Side-chain replacements in a nanobody directed at TsaE

The target was the tRNA threonylcarbamoyladenosine biosynthesis protein TsaE from Alphaproteobacteria: MSASPQPRSPSHAVIEIALPGPGDTAALAGVVAGVAGRGDVIGLSGDLGAGKTTFARAFIYARDEAAGASVHEEVPSPTFTLVQIYQCGDVPVWHFDLFRIARPEDAIELGIDEAFSTAISLIEWPERLGSLCPRDRLDIRLEMVDGGAARKARLTGHGSWAARLGRLDLHG

The starting nanobody (VHH), numbered sequentially along its chain, was: QLQLVESGGGLVQAGGSLRLSCTASGSVASMGWFRQGPGKEREFVAVIYIFINSAYYVDSVKGRFTISRDNAKNTLYLQMNSLKSEDTAVYYCAARVSIRDNKIYWGKGTRVTVSS

Modelled complex:
């Protein structure tokens, strides 16, 4: 069932999504996890408490479950470790927290260039990468709204994600 | 199996100083300090990322605490100056052997009590 060739996507695409409770953050993470593959880079931005680690944990759990795991490895915040690696079947997930790096070059010592080529990269505080941040990426900005009672997500798809973002099954 | 042994805790007057020590039984990529005050969750204090030769501190201790390492003794230090009552906590040494290993190793903790 082949459609005619689609026109090239714009250089980026943006979707905003309401996240009334933490279960909605986890549900978004599950949808993104379902389509992510080797080489994908997903940046997670927002203030402390905005739900970045909640997203990352749910993403990793969804990958584990899709790979047939019945027991989940604990997914703590990588604020101390800066990077944590989860096998999740045959496509590893590298979970970075770059809040504490001093320079973008420090991410190379964490193995981020290896992660970009061999794995799915989940990156908290991706702005710390500066020019090292890949152009082909999904950015997810999480914000607290309603005095902290709820969240919203702004998804920005760059490169291949400009088209892929529009194909996500976010509500149905 | 990395082991971490802390020492140097005690009772000190507000405004005073203490130096904590933590000796690791083997090579590490990073070492740091966490603390848990009465009725509070464990919180980050300071870290040395050996593999990138940098240090980081939580804002509440910047300028008062200094983290350092003696490579010959495989020992991490936390020099705590200008101590405040809110610094009262059990201080835990934490370490990571490699950026490729998710495990964080923890010491048993050393108690610091800052009296007014």
């Amino acid at each position: 069932m082949s459609a005619s060739p689609q026109p090239r996507s714009p250089s980026h695409a943006v979707i905003e999504i309401a996240l009334p409770g933490p279960g909605d953050t986890a549900a978004l993470a599950g949808v993104v996890a379902g389509v992510a593959g080797r080489g994908d880079v997903i940046g997670l931005s927002g203030d402390l408490g905005a739900g970045k680690t909640t997203f990352a944990r749910a993403f990793i759990y969804a990958r584990d479950e899709a790979a047939g795991a019945s027991v989940h490895e604990e997914v703590p915040s990588p604020t101390f470790t800066l990077v944590q690696i989860y096998q999740c079947g045959d496509v590893p997930v590298w979970h970075f927290d770059l809040f504490r790096i001093a320079r973008p070059e420090d991410a190379i010592e964490l193995g981020i260039d290896e992660a970009f080529s061999t794995a799915i990269s989940l990156i908290e505080w991706p702005e710390r990468l500066g020019s090292l941040c890949p152009r082909d990426r999904l950015d997810i900005r999480l914000e607290m709204v309603d005095g902290g009672a709820a969240r919203k997500a702004r998804l920005t798809g760059h490169g291949s994600w400009a088209a892929r973002l529009g194909r996500l099954d976010l509500h149905g | 199996q990395l082991q971490l042994v802390e020492s140097g805790g005690g009772l000190v007057q507000a405004g005073g100083s203490l130096r904590l020590s933590c000796t690791a039984s083997g090579s590490v990529a990073s070492m740091g300090w966490f603390r848990q005050g009465p009725g509070k969750e464990r919180e980050f204090v300071a870290v040395i990322y050996i593999f990138i030769n940098s240090a980081y501190y939580v804002d509440s201790v910047k300028g008062r605490f200094t983290i350092s390492r003696d490579n010959a003794k495989n020992t991490l230090y936390l020099q705590m100056n200008s101590l405040k009552s809110e610094d009262t906590a059990v201080y835990y040494c934490a370490a990571r052997v490699s950026i490729r290993d998710n495990k964080i190793y923890w010491g048993k903790g050393t108690r610091v009590t800052v009296s007014s």

All structures were generated computationally, and the effects on binding were predicted from them rather than measured.

The first design replaced binder Val47 with Ile and Asn102 with Gly, and its predicted binding was far weaker than that of its parent, the starting nanobody. Val47 had rested against target Phe80, while Asn102 had touched target Gln84 and hydrogen-bonded to Glu73 and the Ile85 backbone. The variant could not be placed reliably. Glycine has no side chain to make such bonds, and isoleucine may have crowded Phe80.

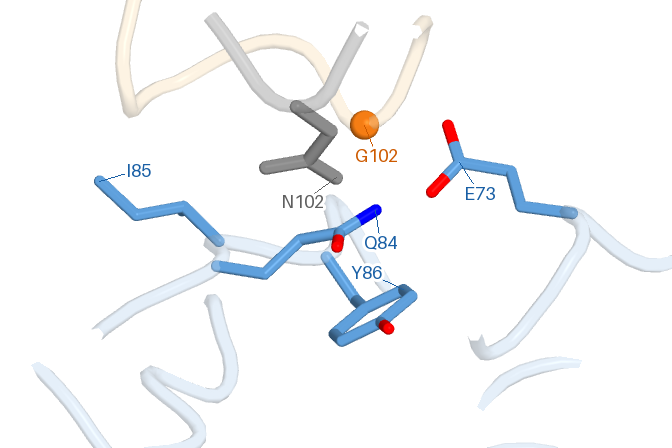
Asn102 to Gly near target Glu73, Gln84 and Ile85, with the old side chain gray, the new residue orange and target residues blue. Each close-up shows one of several predicted models, with close polar atoms joined by dashes; the discussion ignores those that don't recur across predictions.

Changing Tyr49 to Ser and Phe51 to Lys sharply lowered predicted affinity. Tyr49 had lain against target Phe80 and Leu82 and hydrogen-bonded to the backbone of Thr79 and Phe80; Phe51 had covered target Glu109 and Leu110. No dependable complex emerged, but serine was probably too short to stand in for the tyrosine.

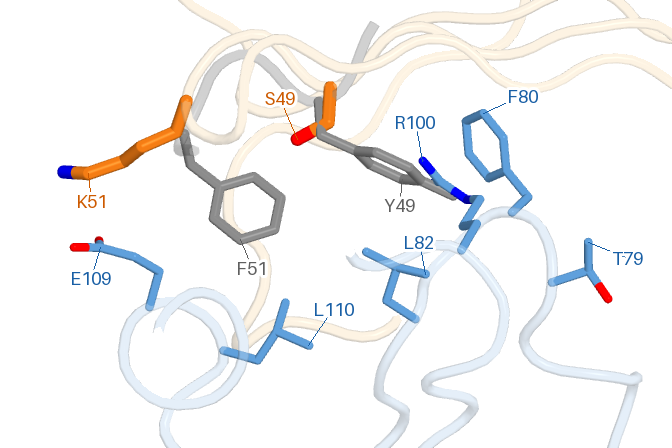
Tyr49 to Ser and Phe51 to Lys near target Thr79, Phe80, Glu109 and Leu110.

Tyr56 to Arg with Ala94 to Lys was expected to hurt binding greatly. In the parent, Tyr56 met target Arg100 and Ala94 met target Phe80. The new binding mode was uncertain, although a positive charge beside arginine and a long, charged chain against a phenyl ring were both plausible liabilities.

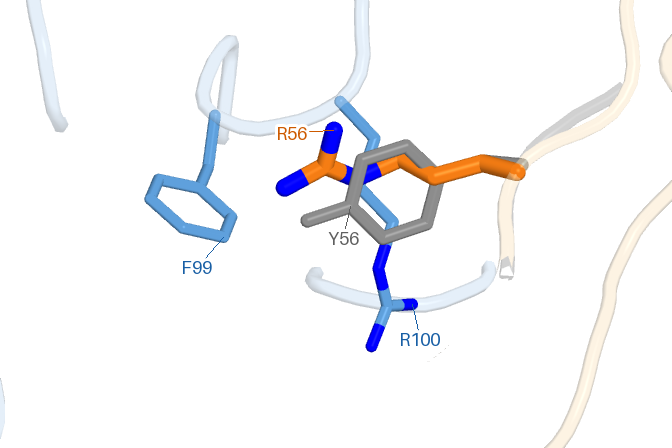
Tyr56 to Arg, overlaid on the parent's pose, near target Phe99 and Arg100.

Arg96 to Asn with Arg100 to Tyr gave higher predicted affinity. Asn96 kept contact with target Thr81 but gave up the arginine's packing against Val83 and its hydrogen bonds to the backbone of both residues. Binder Tyr100 exchanged a salt bridge with target Glu114 for a hydrogen bond and added contact with target Trp94. Aromatic packing may have outweighed the losses, though neither replacement was tested alone. This design became the parent.

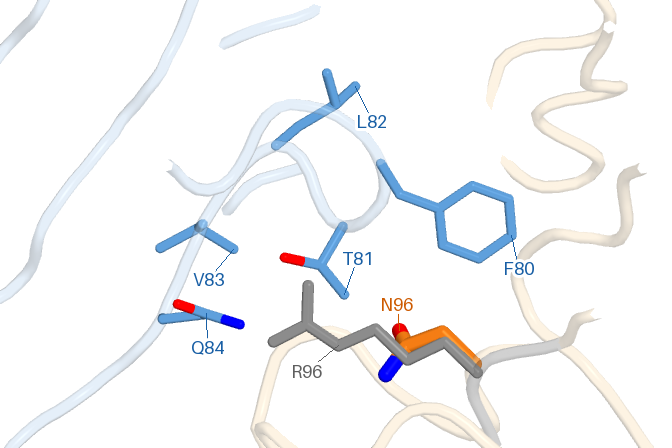
Arg96 to Asn beside target Thr81 and Val83.

With Tyr49 to Phe and Tyr56 to Pro, the nanobody was expected to be a much weaker binder, and its position on the target was unresolved. Phenylalanine lacks the hydroxyl that presumably bonded to the backbone of target Thr79 and Phe80. Proline removed the ring lying against target Arg100 and may also have distorted the binder's backbone.

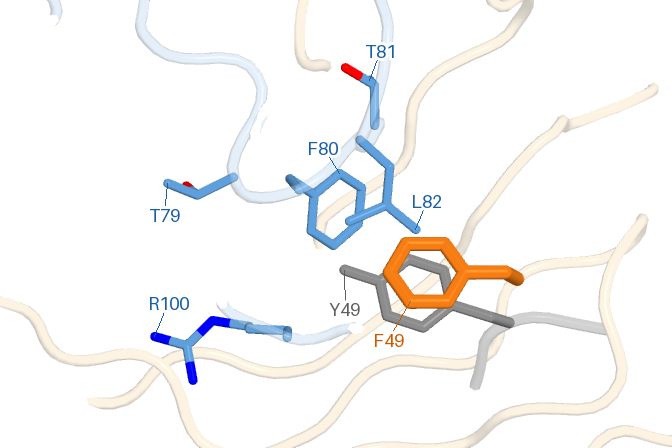
Tyr49 to Phe near target Thr79, Phe80 and Leu82.

Phe51 to Trp and Ile99 to Leu together made predicted binding far weaker. Phe51 had contacted target Glu109 and Leu110, and Ile99 had contacted target Val83 and Leu110. Both replacements preserved hydrophobic character, suggesting a problem of size or shape, but there was no trustworthy structure to confirm it.

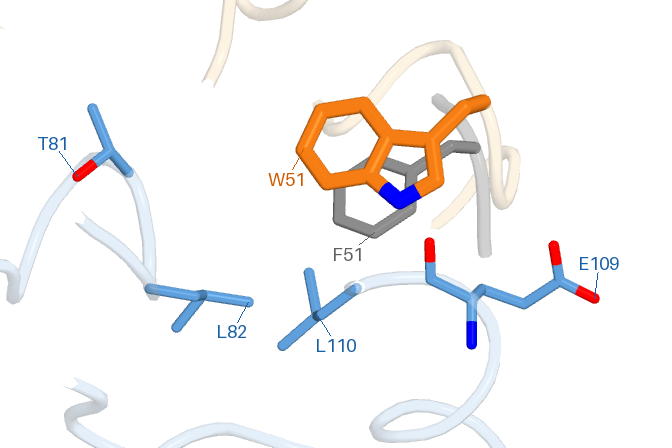
Phe51 to Trp near target Glu109 and Leu110.

The next design combined Val47 to Tyr with Ile52 to Asp, and predicted affinity was much lower. Its contacts could not be assigned with confidence. Tyrosine may have been too large for the valine's place against target Phe80, while aspartate risked repulsion from target Asp106 and Glu109, which Ile52 had touched.

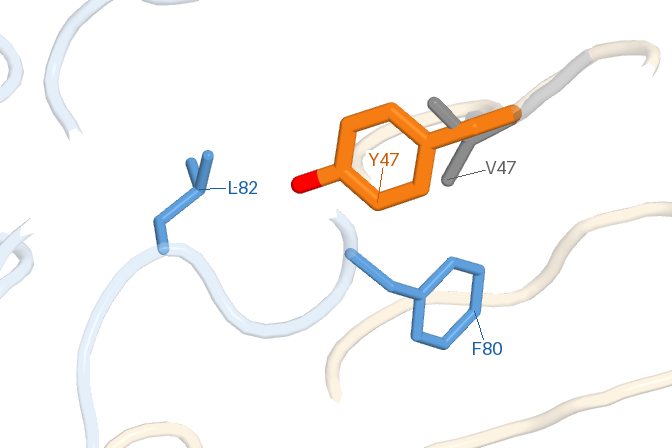
Val47 to Tyr, overlaid on the parent's pose, near target Phe80 and Leu82.

Ser30 to Leu with Asn96 to Lys was expected to hurt. Where serine had only grazed target Phe80, leucine packed against it and Thr81, and Lys96 added a hydrogen bond to the target Val83 backbone. Binder Tyr100, however, lost its hydrogen bond to target Glu114, which may have outweighed these gains.

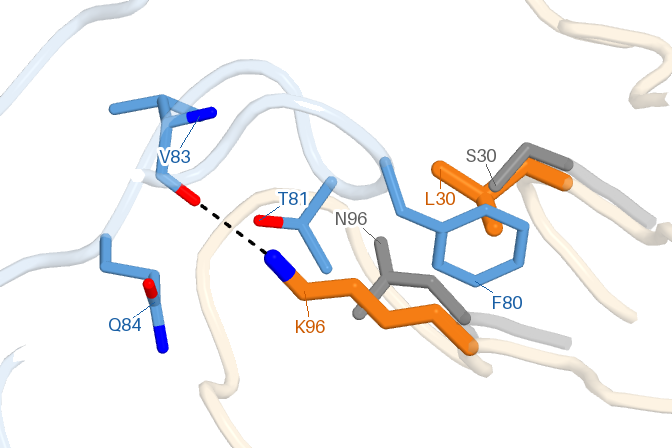
Asn96 to Lys and Ser30 to Leu near target Phe80, Thr81 and Val83.

After Phe51 to Met and Asn96 to Phe, predicted binding was weaker. Phe96 reached target Phe80 and Gln84 as well as Thr81, but Met51 kept only target Leu110, releasing Glu109. Binder Ile52 and Ile99 also lost target Glu109 and Leu110, respectively. Gains around the Phe80 loop may thus have come at the expense of the target helix.

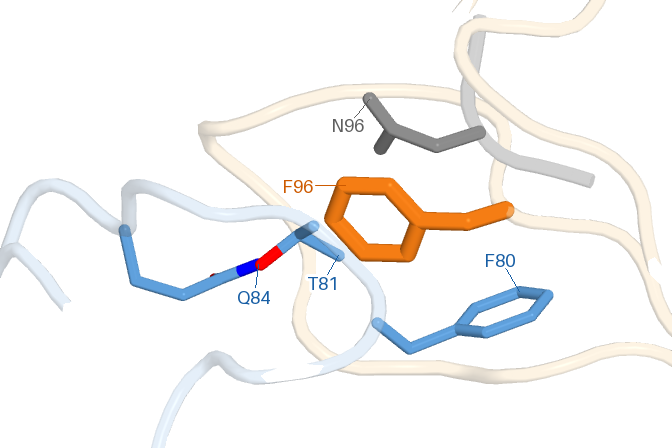
Asn96 to Phe near target Phe80, Thr81 and Gln84.

A design carrying Ser30 to Phe and Ala95 to Met was expected to be a far weaker binder. Both original residues had only brushed target Phe80, and no convincing arrangement was found for the variant. The added bulk may have disturbed the binder around that ring.

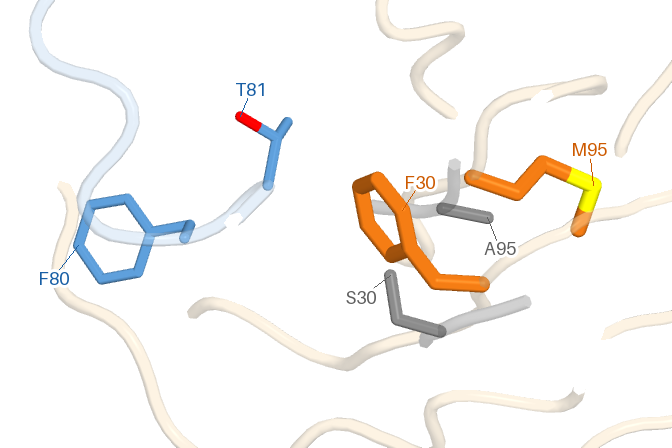
Ser30 to Phe and Ala95 to Met near target Phe80 and Thr81.

Ser30 to Asn with Ser54 to Glu left predicted affinity far below the parent's. Ser30 had been at the fringe of target Phe80, and Ser54 had made no persistent target contact. With the variant's placement uncertain, the contacts did not explain the loss.

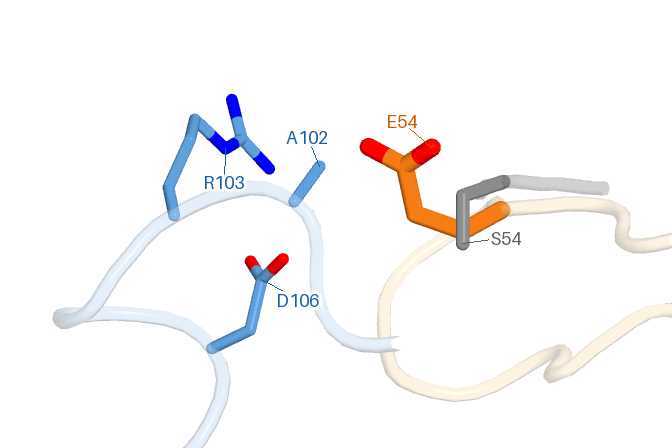
Ser54 to Glu near target Ala102, Arg103 and Asp106.

Gly32 to Pro with Tyr100 to Arg was expected to hurt severely. Proline met target Phe80 more fully than glycine had, and the restored arginine formed a salt bridge with target Glu114 but lacked the Trp94 contact. Binder Phe51, Ala94 and Asn96 lost target Glu109, Phe80 and Thr81, respectively, suggesting a wider shift, perhaps caused by the rigid proline.

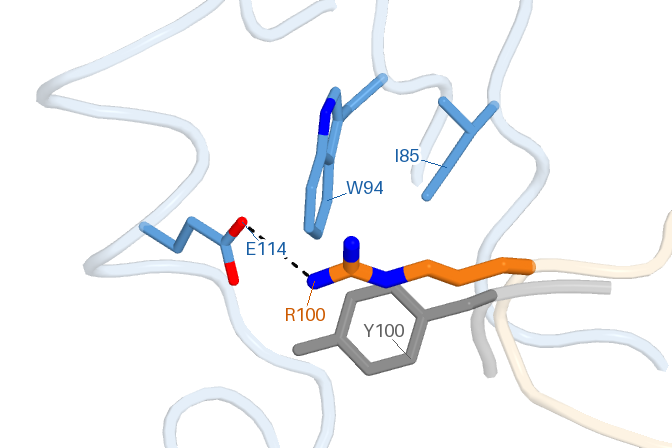
Tyr100 to Arg near target Ile85, Trp94 and Glu114.

Phe51 to Leu and Asn53 to Asp together made predicted binding stronger. Leu51 gave up packing against target Glu109 and Leu110, only skimming the former, and position 53 had no stable target contact before or after. Binder Ile52 gained target Ile101, while Tyr49 traded its hydrogen bond to the target Phe80 backbone for one to target Arg100. The smaller leucine may have let its neighbours settle, or aspartate may have improved the electrostatics. Both replacements were carried forward.

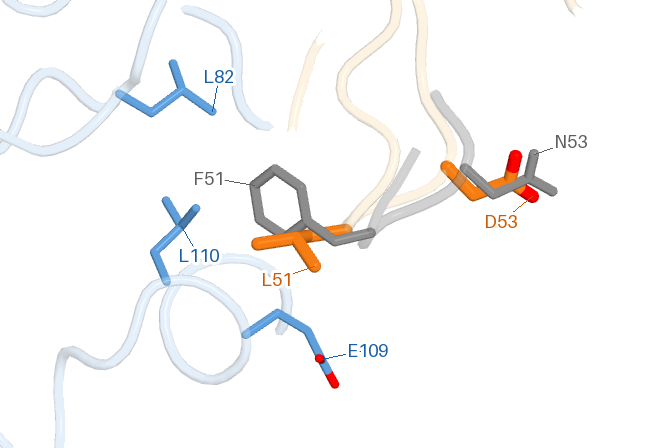
Phe51 to Leu and Asn53 to Asp near target Leu82, Glu109 and Leu110.

Met31 to Ile with Lys103 to Arg was expected to help. Position 31 remained in marginal contact with target Phe80, and neither residue at 103 engaged the target steadily. Binder Ser30 gained a hydrogen bond to the target Phe80 backbone, so the benefit may have been indirect, through adjustment of the binder loop. This design became the parent.

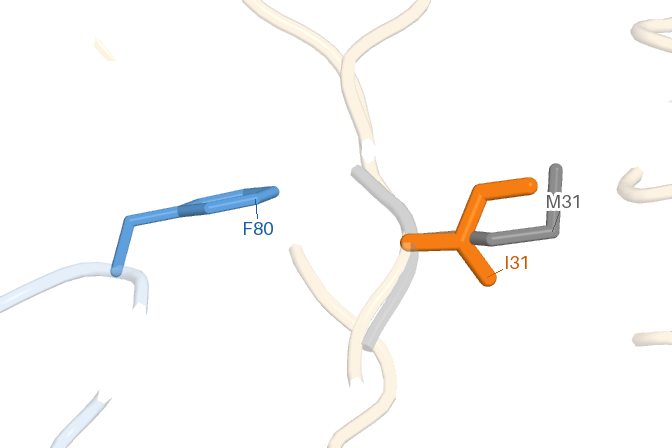
Met31 to Ile beside target Phe80.

With Ile99 to Phe and Tyr100 to Leu, predicted affinity was far lower. Phe99 kept target Val83 and Leu110 and added packing and a backbone-to-backbone hydrogen bond with Ile85. Leu100 retained only target Ile85, however, and both positions lost target Trp94. That loss, with the missing hydrogen bond to target Glu114, probably outweighed the gains.

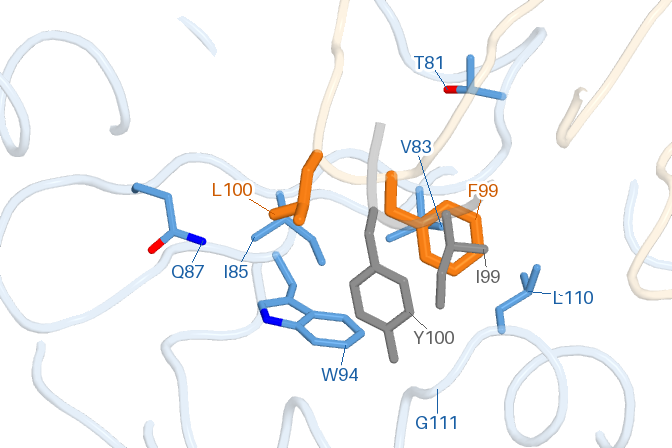
Ile99 to Phe and Tyr100 to Leu near target Val83, Ile85, Trp94 and Leu110.

Ser30 to Ala with Tyr100 to Arg gave weaker predicted binding. Ala30 touched target Phe80 without the serine's hydrogen bond to its backbone, although binder Tyr49 regained such a bond. The arginine kept target Ile85 and paired with Glu114 but again missed Trp94, and binder Ala94 lost target Phe80. A salt bridge seemed a poor substitute for tyrosine, though the alanine may have shared responsibility.

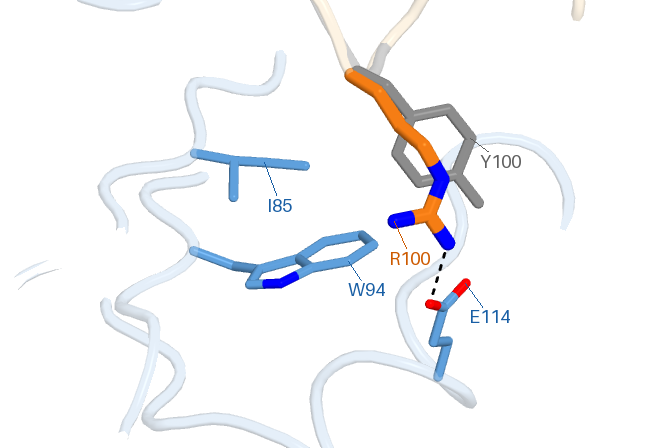
Tyr100 to Arg beside target Ile85, Trp94 and Glu114.

A design with Tyr56 to Gln and Ala94 to Met was expected to be a much weaker binder. Glutamine scarcely reached target Arg100, against which the tyrosine had lain, while Met94 still contacted target Phe80. Despite some gains elsewhere, binder Tyr49 lost its hydrogen bond to target Arg100, and binder Ile52 and Tyr100 lost target Ile101 and Trp94, respectively. Either the missing ring or the larger residue at 94 could have shifted the interface.

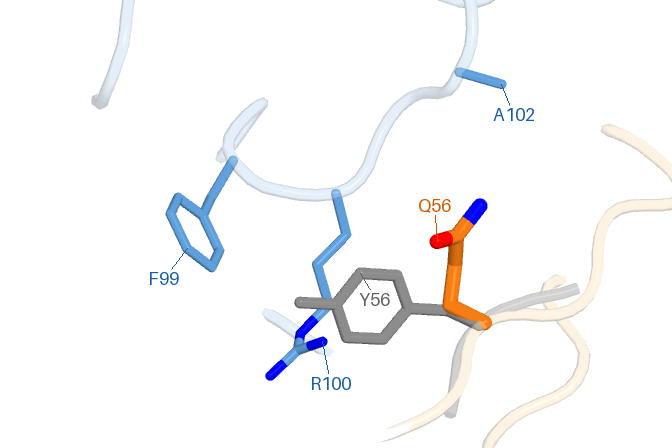
Tyr56 to Gln near target Phe99, Arg100 and Ala102.

The best design carried Met31 to Ile, Phe51 to Leu, Asn53 to Asp, Arg96 to Asn, Arg100 to Tyr and Lys103 to Arg. Its interface was modelled with confidence, and its predicted binding was far stronger than that of the starting nanobody. Its sequence was: QLQLVESGGGLVQAGGSLRLSCTASGSVASIGWFRQGPGKEREFVAVIYILIDSAYYVDSVKGRFTISRDNAKNTLYLQMNSLKSEDTAVYYCAANVSIYDNRIYWGKGTRVTVSS

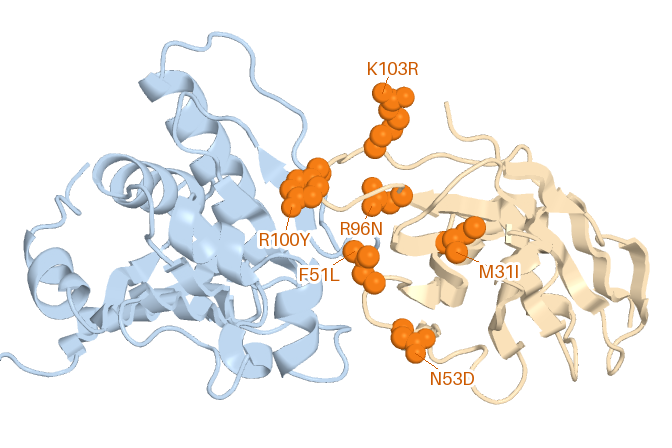
The final complex, with the target pale blue, the binder pale orange and side chains differing from the start as orange spheres.

Because replacements came in pairs, preferences at single positions remained inferences. The predictions favored surrounding target Phe80 with nonpolar binder residues (Phe34, Val47, Ala94 and Ile104), keeping 47 and 94 compact. Small polar side chains suited the edge of this site, with Ser30 bonding to the target Phe80 backbone and Asn96 touching target Thr81. Tyrosine was favored at binder 49, bonding to the target Thr79 backbone and Arg100, and at 56, lying against that arginine. It was also favored at binder 100, where it combined packing against target Ile85 and Trp94 with a hydrogen bond to Glu114.

Isoleucine suited binder 52, against target Ile101 and the adjacent acidic helix, and binder 99, against target Val83, Trp94 and Leu110, while binder Asn102 supplied a polar link to the target strand at Gln84 and Ile85. The predictions disfavored designs with added bulk at binder positions 30, 47, 51, 94 or 95, proline at 32 or 56, like charges facing the target at 52 or 56, or loss of any of these tyrosines.